The target is a bacterial Wzt C-terminal domain-containing protein.

Target sequence: MQTIKPNVKAMLLCDMVITEKGTGKNSLIGIFESISVKQFPCIYGRMGVYINFTGALGKYTFRLELVDVEENVTIGVSTVSDFEVVDKLKTVNLVFILEGLKFNHPGRYEFRFFANDQICENKTFSVEKI

Starting nanobody sequence: EVQLVESGGGLVKPGGSLRLSCAASGFTFSDYAMAWFRQAPGKEREFVSAILLSGSPFYADSVKGRFTISRDNAKNSLYLQMNSLRAEDTAVYYCARLLYVNGFVYFGRPDYWGQGTLVTVSS

Computed backbone of the complex, before any changes:
């Protein structure tokens, strides 16, 4: 089955996502490009990953990988299976709420977003010791 | 009660092969991502490989191309085929069920461990 690679319009990291009941509107609280941590290893309590795309049509499995760039190690994965998009002009929002992420050291980390195993977008951030 | 029982460890010469098995019980095996970890003497326990519900595998850089993880959901079993073994692969190998929170599978945070099986790679 042919699938079209989605056109990602936004990929944002934030402290929290609030989705309004009834309207479906998303509010992103505390958008960041870095996080500060006192000691390692760290269990980081909570963060959100917001992804907005268009141009998808058909059935998708989406995958979000978190990668430790410096060690080239995948920390974890989230998957959304059997997602149907019937109108390629429709904007789709995906919200990932990630709790208890473990960071073993400061450095560069990256979320990688895949649609049907094809890389669509990535978002790099830094974890800094304070 | 969740139980993970490893087998297949032993003594092997460098360049040799071993296949580890893990028998799982006490939970719906097909609903969980599974992993292998290892702990060499005097070192911290380290990630070796994970396999998702779909069968998609992940590997530590140190074992890529030499180790193959697989699962058989009908037998509630997890496997690790280890080829081209080296002295540095000597460790106790642990089967693990991975933590699953809000749809995210954490490779570094298992919630249940097996008892381990010893692999020794020695001339």
């Amino acid at each position: 089955m042919q699938t079209i690679k989605p056109n990602v319009k936004a990929m944002l990291l934030c402290d929290m996502v609030i989705t309004e009941k009834g309207t479906g509107k998303n509010s992103l609280i505390g958008i960041f490009e870095s996080i500060s941590v006192k000691q390692f290893p760290c269990i980081y309590g909570r963060m959100g990953v917001y992804i907005n795309f268009t141009g998808a049509l058909g059935k998708y499995t989406f995958r979000l990988e978190l990668v430790d760039v410096e060690e080239n190690v995948t920390i974890g994965v989230s998957t959304v299976s059997d997602f149907e998009v019937v109108d390629k002009l429709k904007t789709v929002n995906l919200v990932f709420i990630l709790e208890g992420l473990k960071f073993n050291h400061p450095g560069r980390y990256e979320f990688r977003f895949f649609a049907n195993d094809q890389i669509c977008e990535n978002k790099t951030f830094s974890v800094e010791k304070i | 009660e969740v139980q993970l029982v490893e087998s297949g460890g032993g003594l092997v010469k460098p360049g040799g092969s071993l296949r580890l098995s893990c028998a799982a019980s006490g939970f719906t095996f097909s609903d969980y991502a599974m992993a292998w970890f290892r702990q060499a003497p005097g070192k911290e326990r380290e990630f070796v490989s994970a396999i998702l519900l779909s069968g998609s595998p992940f590997y530590a850089d140190s074992v890529k191309g030499r180790f193959t993880i697989s699962r058989d959901n009908a037998k509630n079993s997890l496997y690790l085929q280890m080829n081209s073994l080296r002295a540095e692969d000597t460790a106790v190998y642990y089967c693990a069920r991975l933590l699953y929170v809000n749809g995210f599978v954490y490779f570094g945070r298992p919630d249940y461990w097996g008892q381990g099986t010893l692999v020794t790679v020695s001339s």

All structures and outcomes here are a model's predictions, plausible but untested by experiment.

What do Asn102→Val and Phe104→Asn do in the binder's CDR3 loop? Computed binding goes down, so the starting design remains the current lead. Neither version can be placed reliably on the target, so contacts cannot explain the loss.

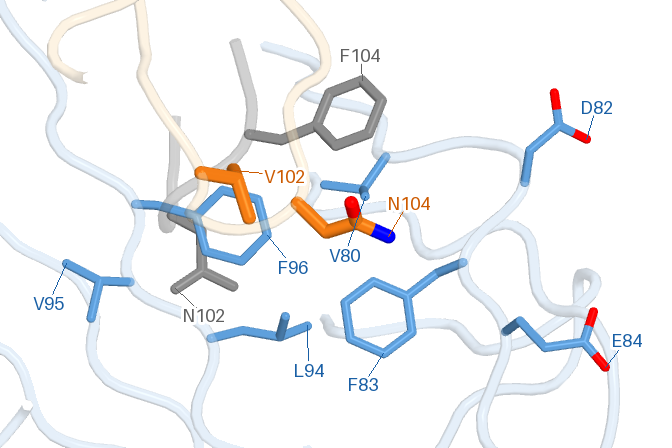
Asn102→Val and Phe104→Asn near target Phe83 and Phe96, with the old binder overlaid on the new pose (old side chains gray, new orange, target blue). Throughout, dashed lines are the polar contacts of just the one model drawn; the text goes by what most predictions agree on, which may be fewer bonds.

What about Gly108→Asn, also in CDR3? It brings a large predicted gain, and this design becomes the current lead. The binder now has a well-defined position, with Asn108 resting against target Ile75 and Lys102 and hydrogen-bonding to the Lys102 backbone. The small amide probably supplies an anchor that glycine, lacking a side chain, cannot.

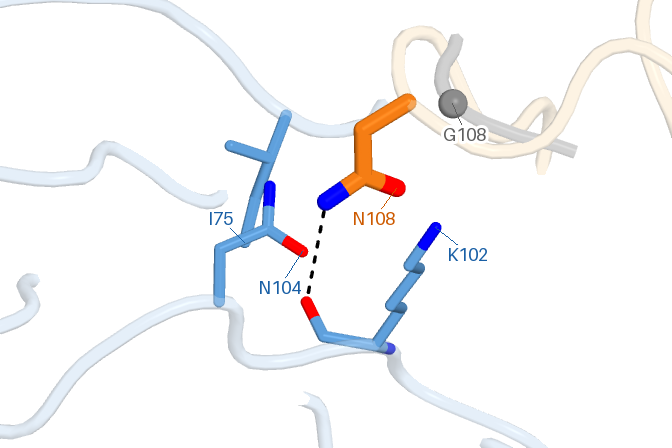
Gly108→Asn beside target Ile75, Lys102 and Asn104.

How does the neighboring substitution Arg109→Ser fare? Computed binding falls sharply. Arginine lies against target Ile43 and Lys102 and hydrogen-bonds to the backbone of target Gly100, whereas serine, apparently too short, only grazes Lys102. Elsewhere, binder Phe58 loses target Arg63, and binder Asn108 loses target Ile75.

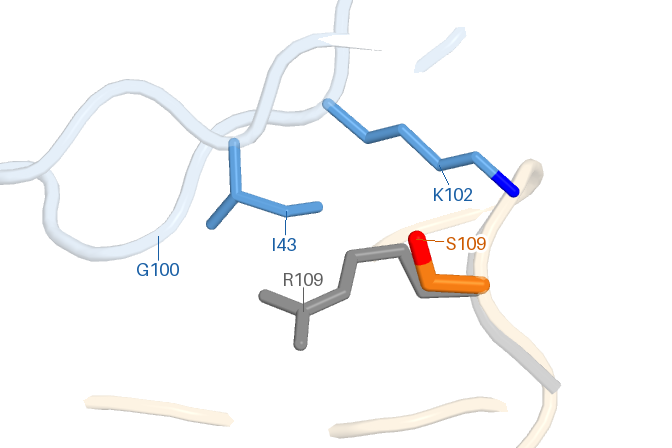
Arg109→Ser beside target Ile43, Gly100 and Lys102.

What happens with a ring there, in Arg109→His? The change is computed to be strongly unfavorable. Histidine keeps contact with target Lys102 but loses Ile43 and the Gly100 hydrogen bond, suggesting that bulk cannot replace arginine's reach. Binder Phe107 picks up target Gly76, while binder Phe58 leaves target Val77.

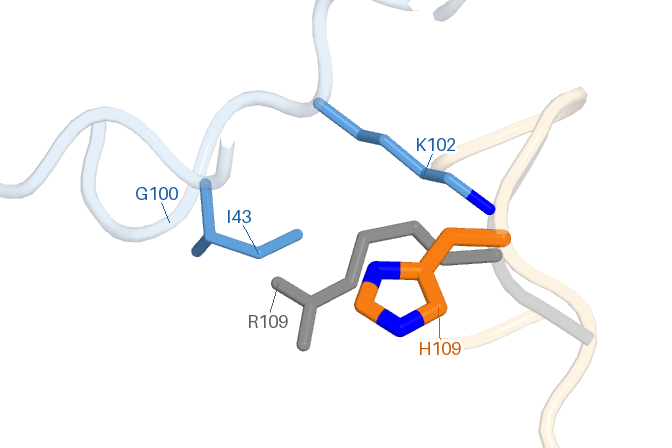
Arg109→His with target Ile43, Gly100 and Lys102.

What follows from pairing Asn108→Gly with Arg109→Asn? The predicted loss is large. Both side chains that hydrogen-bond to the target backbone at Gly100 and Lys102 are gone, and the binder's placement becomes uncertain, as it is in the starting design with Gly108.

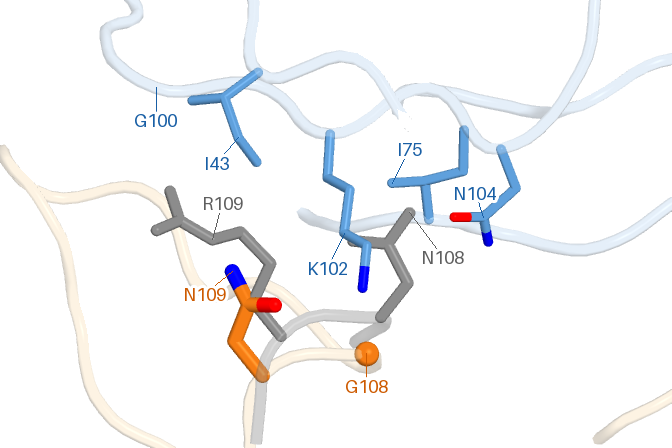
Asn108→Gly and Arg109→Asn near target Ile43, Ile75, Gly100 and Lys102.

What does Phe58→Tyr do in the binder's CDR2? Computed binding stays about level, and the current lead keeps Phe58. Phenylalanine touches target Arg63 and Val77; tyrosine retains Val77 and hydrogen-bonds to target Arg63 and Glu65. These bonds may only repay the cost of taking polar groups out of water.

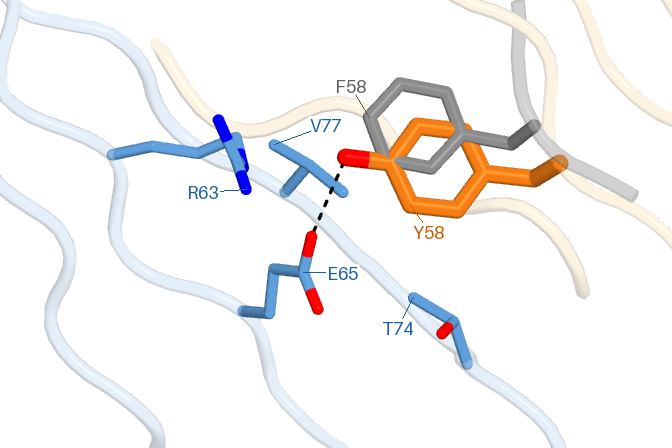
Phe58→Tyr beside target Arg63, Glu65 and Val77.

How do Phe107→Thr and Arg109→His behave together in CDR3? They are predicted to destabilize the complex greatly. In the current lead, Phe107 covers target Thr74, Ile75 and Val77, and its backbone hydrogen-bonds to that of Ile75. The variant has no reliable placement. Arg109→His is already costly alone, so threonine's share is unknown.

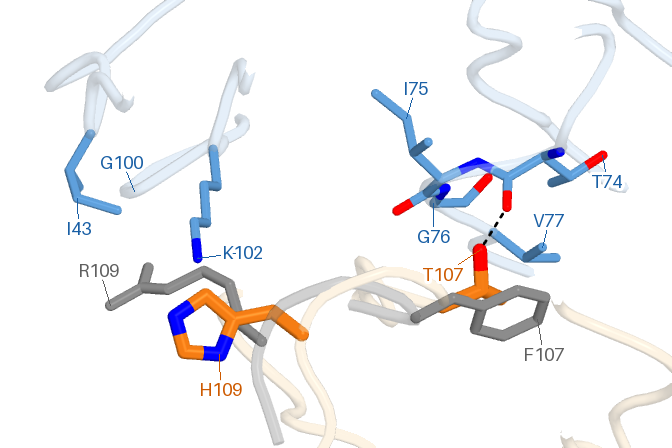
Phe107→Thr and Arg109→His near target Ile43, Ile75, Val77 and Lys102.

What about Phe107→Leu alone? Computed binding goes down. Leucine touches the same target residues and keeps the backbone bond, while binder Phe58 shifts from target Arg63 to Glu65 and Thr74. A broad aromatic ring may cover this target strand better than a smaller, branched side chain.

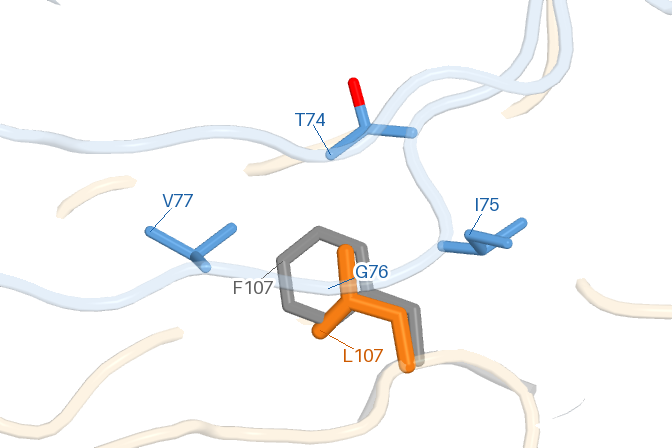
Phe107→Leu along target Thr74 through Val77.

How does the complex respond to Asn108→Tyr? The result is a large predicted loss. Tyrosine leans on target Val73 and Ile75 but gives up asparagine's contact and backbone hydrogen bond with target Lys102. Binder Phe58 also loses target Arg63. Added nonpolar surface seems a poor trade for a well-placed amide.

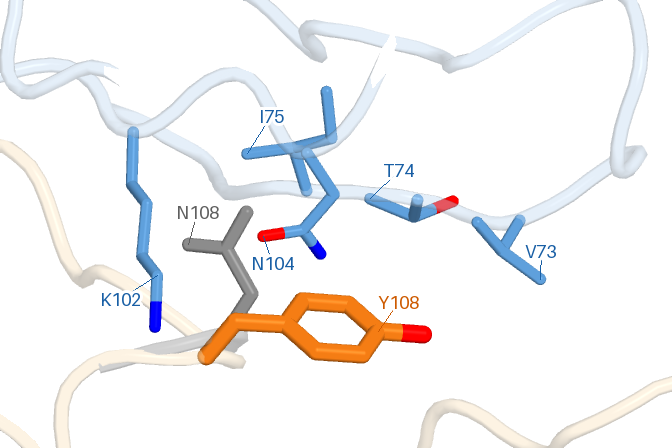
Asn108→Tyr beside target Val73, Ile75 and Lys102.

And tyrosine one position along, in Arg109→Tyr? Computed binding drops steeply. No dependable arrangement replaces the one in which arginine meets target Ile43, Gly100 and Lys102. Tyrosine is long and can donate a hydrogen bond, but its rigid ring probably cannot follow arginine's flexible path.

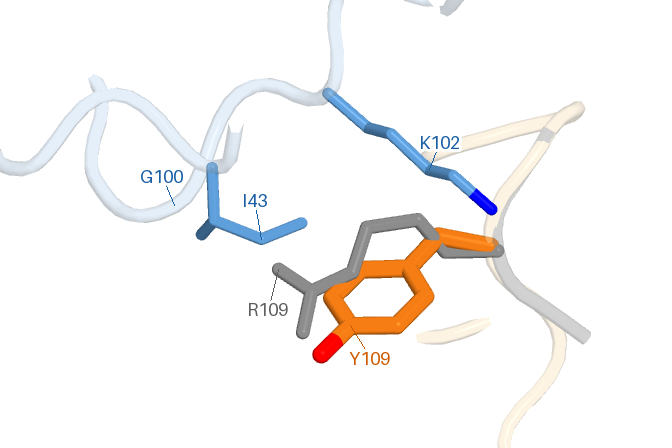
Arg109→Tyr near target Ile43, Gly100 and Lys102.

Where does Arg109→Thr leave the design? It is computed to be highly unfavorable. Threonine retains target Lys102 but, like serine, appears too short for Ile43 and the Gly100 backbone. Binder Asn102 also moves its hydrogen bond from the backbone of target Ile97 to target Glu99.

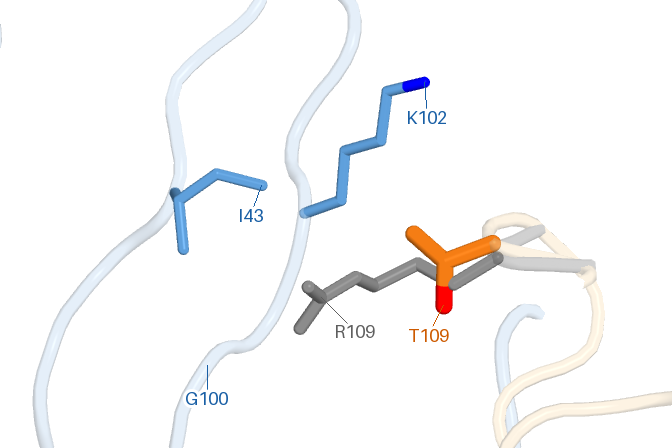
Arg109→Thr with target Ile43, Gly100 and Lys102.

What comes of Val101→Asn with Phe107→His, both in CDR3? The pair is predicted to destabilize the complex severely, and the binder's position becomes unclear. In the current lead, Val101 only brushes target Glu99, while Phe107 lies across target Ile75 and Val77. A more polar ring may suit that nonpolar patch poorly, though neither substitution is tested alone.

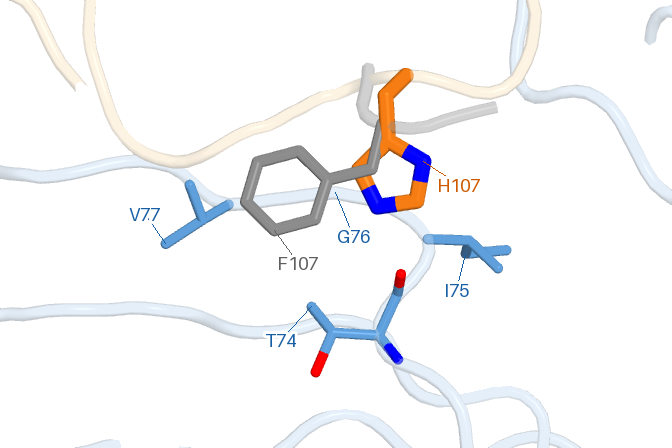
Phe107→His near target Thr74 through Val77, with the variant overlaid on the earlier design's pose.

What is the effect of Val101→Ile? Computed binding goes up, and Ile101 joins Asn108 in the current lead. Isoleucine is a little larger and more hydrophobic, but like valine it makes only glancing contact with target Glu99, so the contacts do not explain the gain.

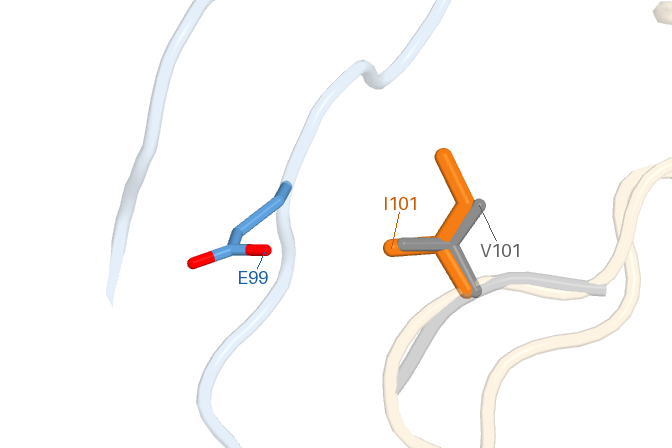
Val101→Ile beside target Glu99.

How does Leu52→His in CDR2 combine with Asn108→Ile? The design shows a large predicted loss and cannot be positioned with confidence. It gives up the leucine that touches target Val77 and the amide that bonds to the backbone of target Lys102. Isoleucine's side chain cannot form that bond, but either substitution could be responsible.

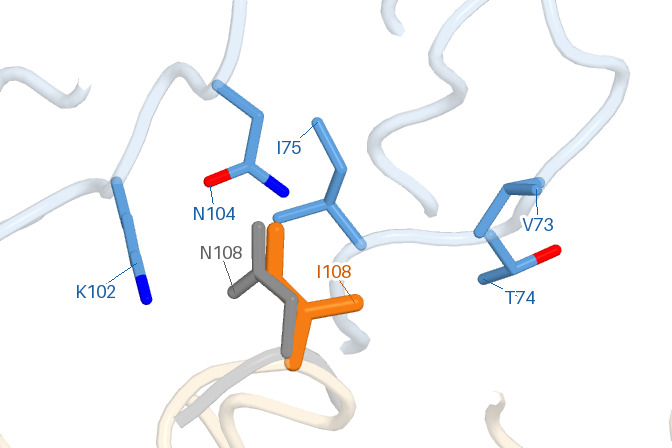
Asn108→Ile near target Val73, Ile75 and Lys102.

What if Phe107→Leu and Arg109→Tyr come together? Computed binding goes far down, with no clear placement on the target. The design removes both the ring covering target Thr74 through Val77 and the arginine reaching target Ile43 and Gly100. Each substitution is also computed to be unfavorable alone.

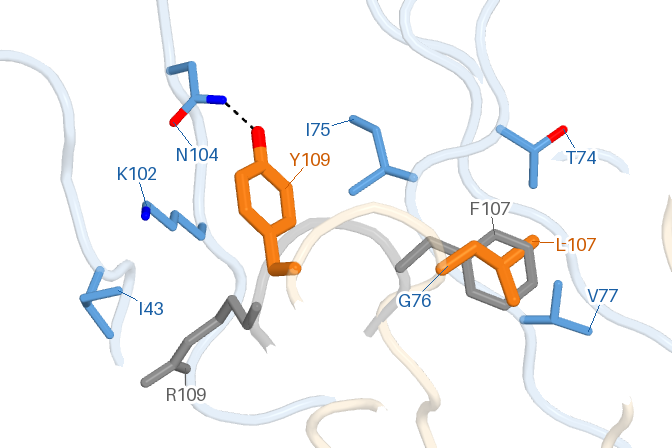
Phe107→Leu and Arg109→Tyr near target Ile43, Ile75, Val77 and Lys102.

What do Leu53→Lys in CDR2 and Tyr106→His in CDR3 do? They are predicted to stabilize the complex, and both enter the current lead. Neither residue at binder position 53 touches the target consistently. Histidine, like tyrosine, hydrogen-bonds to the backbone of target Glu99 and sits against Gly100 and Leu101. Binder Phe104 gains contact with target Leu66, perhaps reflecting a closer fit, but neither substitution can be credited separately.

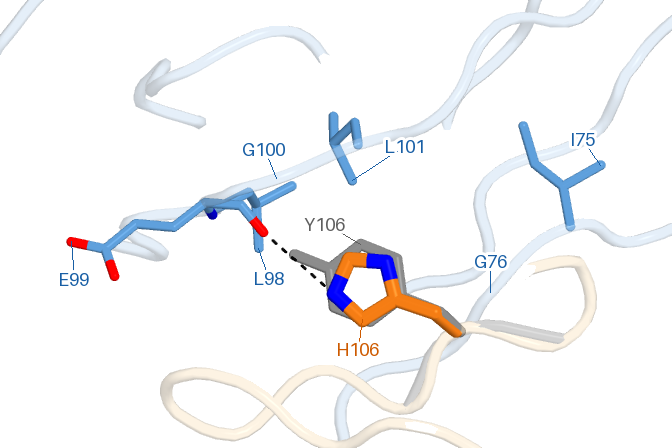
Tyr106→His beside target Glu99, Gly100 and Leu101.

How do Leu52→Lys and Phe58→Leu fare in CDR2? They are computed to be very unfavorable. Leucine's contact with target Val77 gives way to a lysine near target Arg63, where the positive charges probably repel. Phe58 spans target Arg63, Glu65 and Val77, whereas its replacement merely skims target Thr74. Binder Asp61 also loses its hydrogen bond to target Asn72.

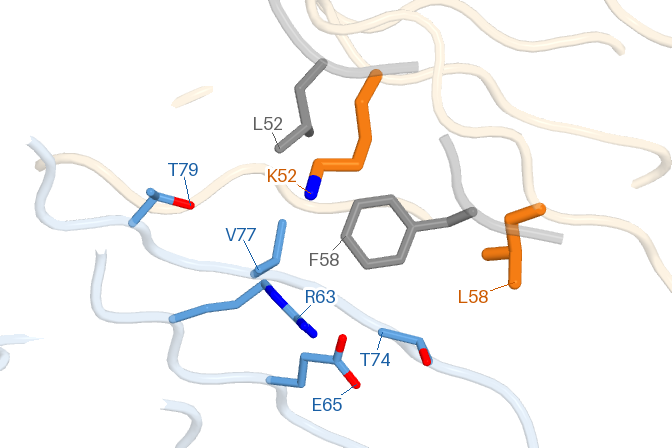
Leu52→Lys and Phe58→Leu near target Arg63, Glu65, Thr74 and Val77.

What happens with Val105→Tyr and His106→Thr in CDR3? Computed binding goes down sharply. Tyr105 keeps valine's backbone hydrogen bond with target Val77 and adds packing there. Thr106, however, loses histidine's bond to target Glu99 and its close contact with Gly100 and Leu101, and binder Phe107 loses target Gly76. Removing the ring is a plausible cause, though it is not isolated.

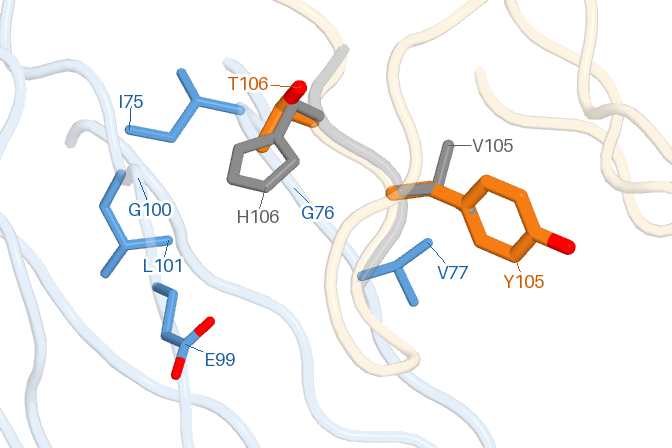
Val105→Tyr and His106→Thr near target Val77, Glu99, Gly100 and Leu101.

The highest-ranked design in the series carries Leu53→Lys, Val101→Ile, Tyr106→His and Gly108→Asn. It shows a large predicted gain over the start, and its interface is modelled with confidence.

Final sequence: EVQLVESGGGLVKPGGSLRLSCAASGFTFSDYAMAWFRQAPGKEREFVSAILKSGSPFYADSVKGRFTISRDNAKNSLYLQMNSLRAEDTAVYYCARLLYINGFVHFNRPDYWGQGTLVTVSS

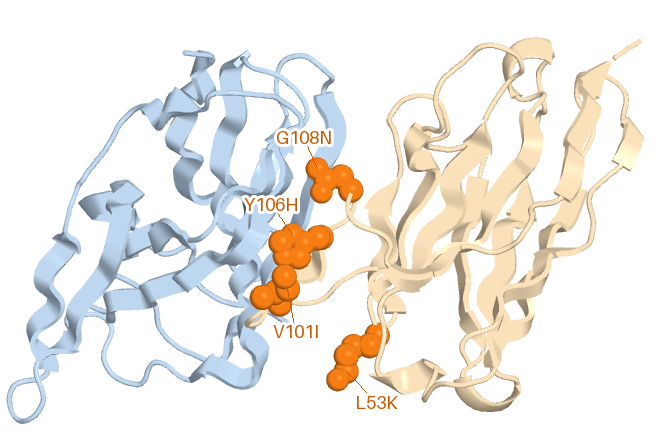
The final complex, with the target pale blue, the binder pale orange and side chains that differ from the start as orange spheres.

Against this target, the predictions favor a CDR3 that pairs with a strand, the backbones of binder Val105 and Phe107 bonding to target Val77 and Ile75. Binder Phe104 and Phe107 cover nonpolar surface, and at 107 the aromatic ring is preferred to leucine. Polar binder residues engage the target's backbone: Asn102, a hydrogen-bonding ring such as histidine or tyrosine at 106, and above all a compact asparagine at 108 and a long, flexible arginine at 109. Isoleucine is favored over valine at binder position 101, for unclear reasons.

In CDR2, the predictions favor keeping nonpolar Leu52 and either phenylalanine or tyrosine at 58 against target Val77. They disfavor short or ring-shaped side chains at binder position 109 and glycine or tyrosine at 108. Paired substitutions suggest, less firmly, avoiding polar residues at 107, a small one at 106, and a positive charge at 52 beside target Arg63.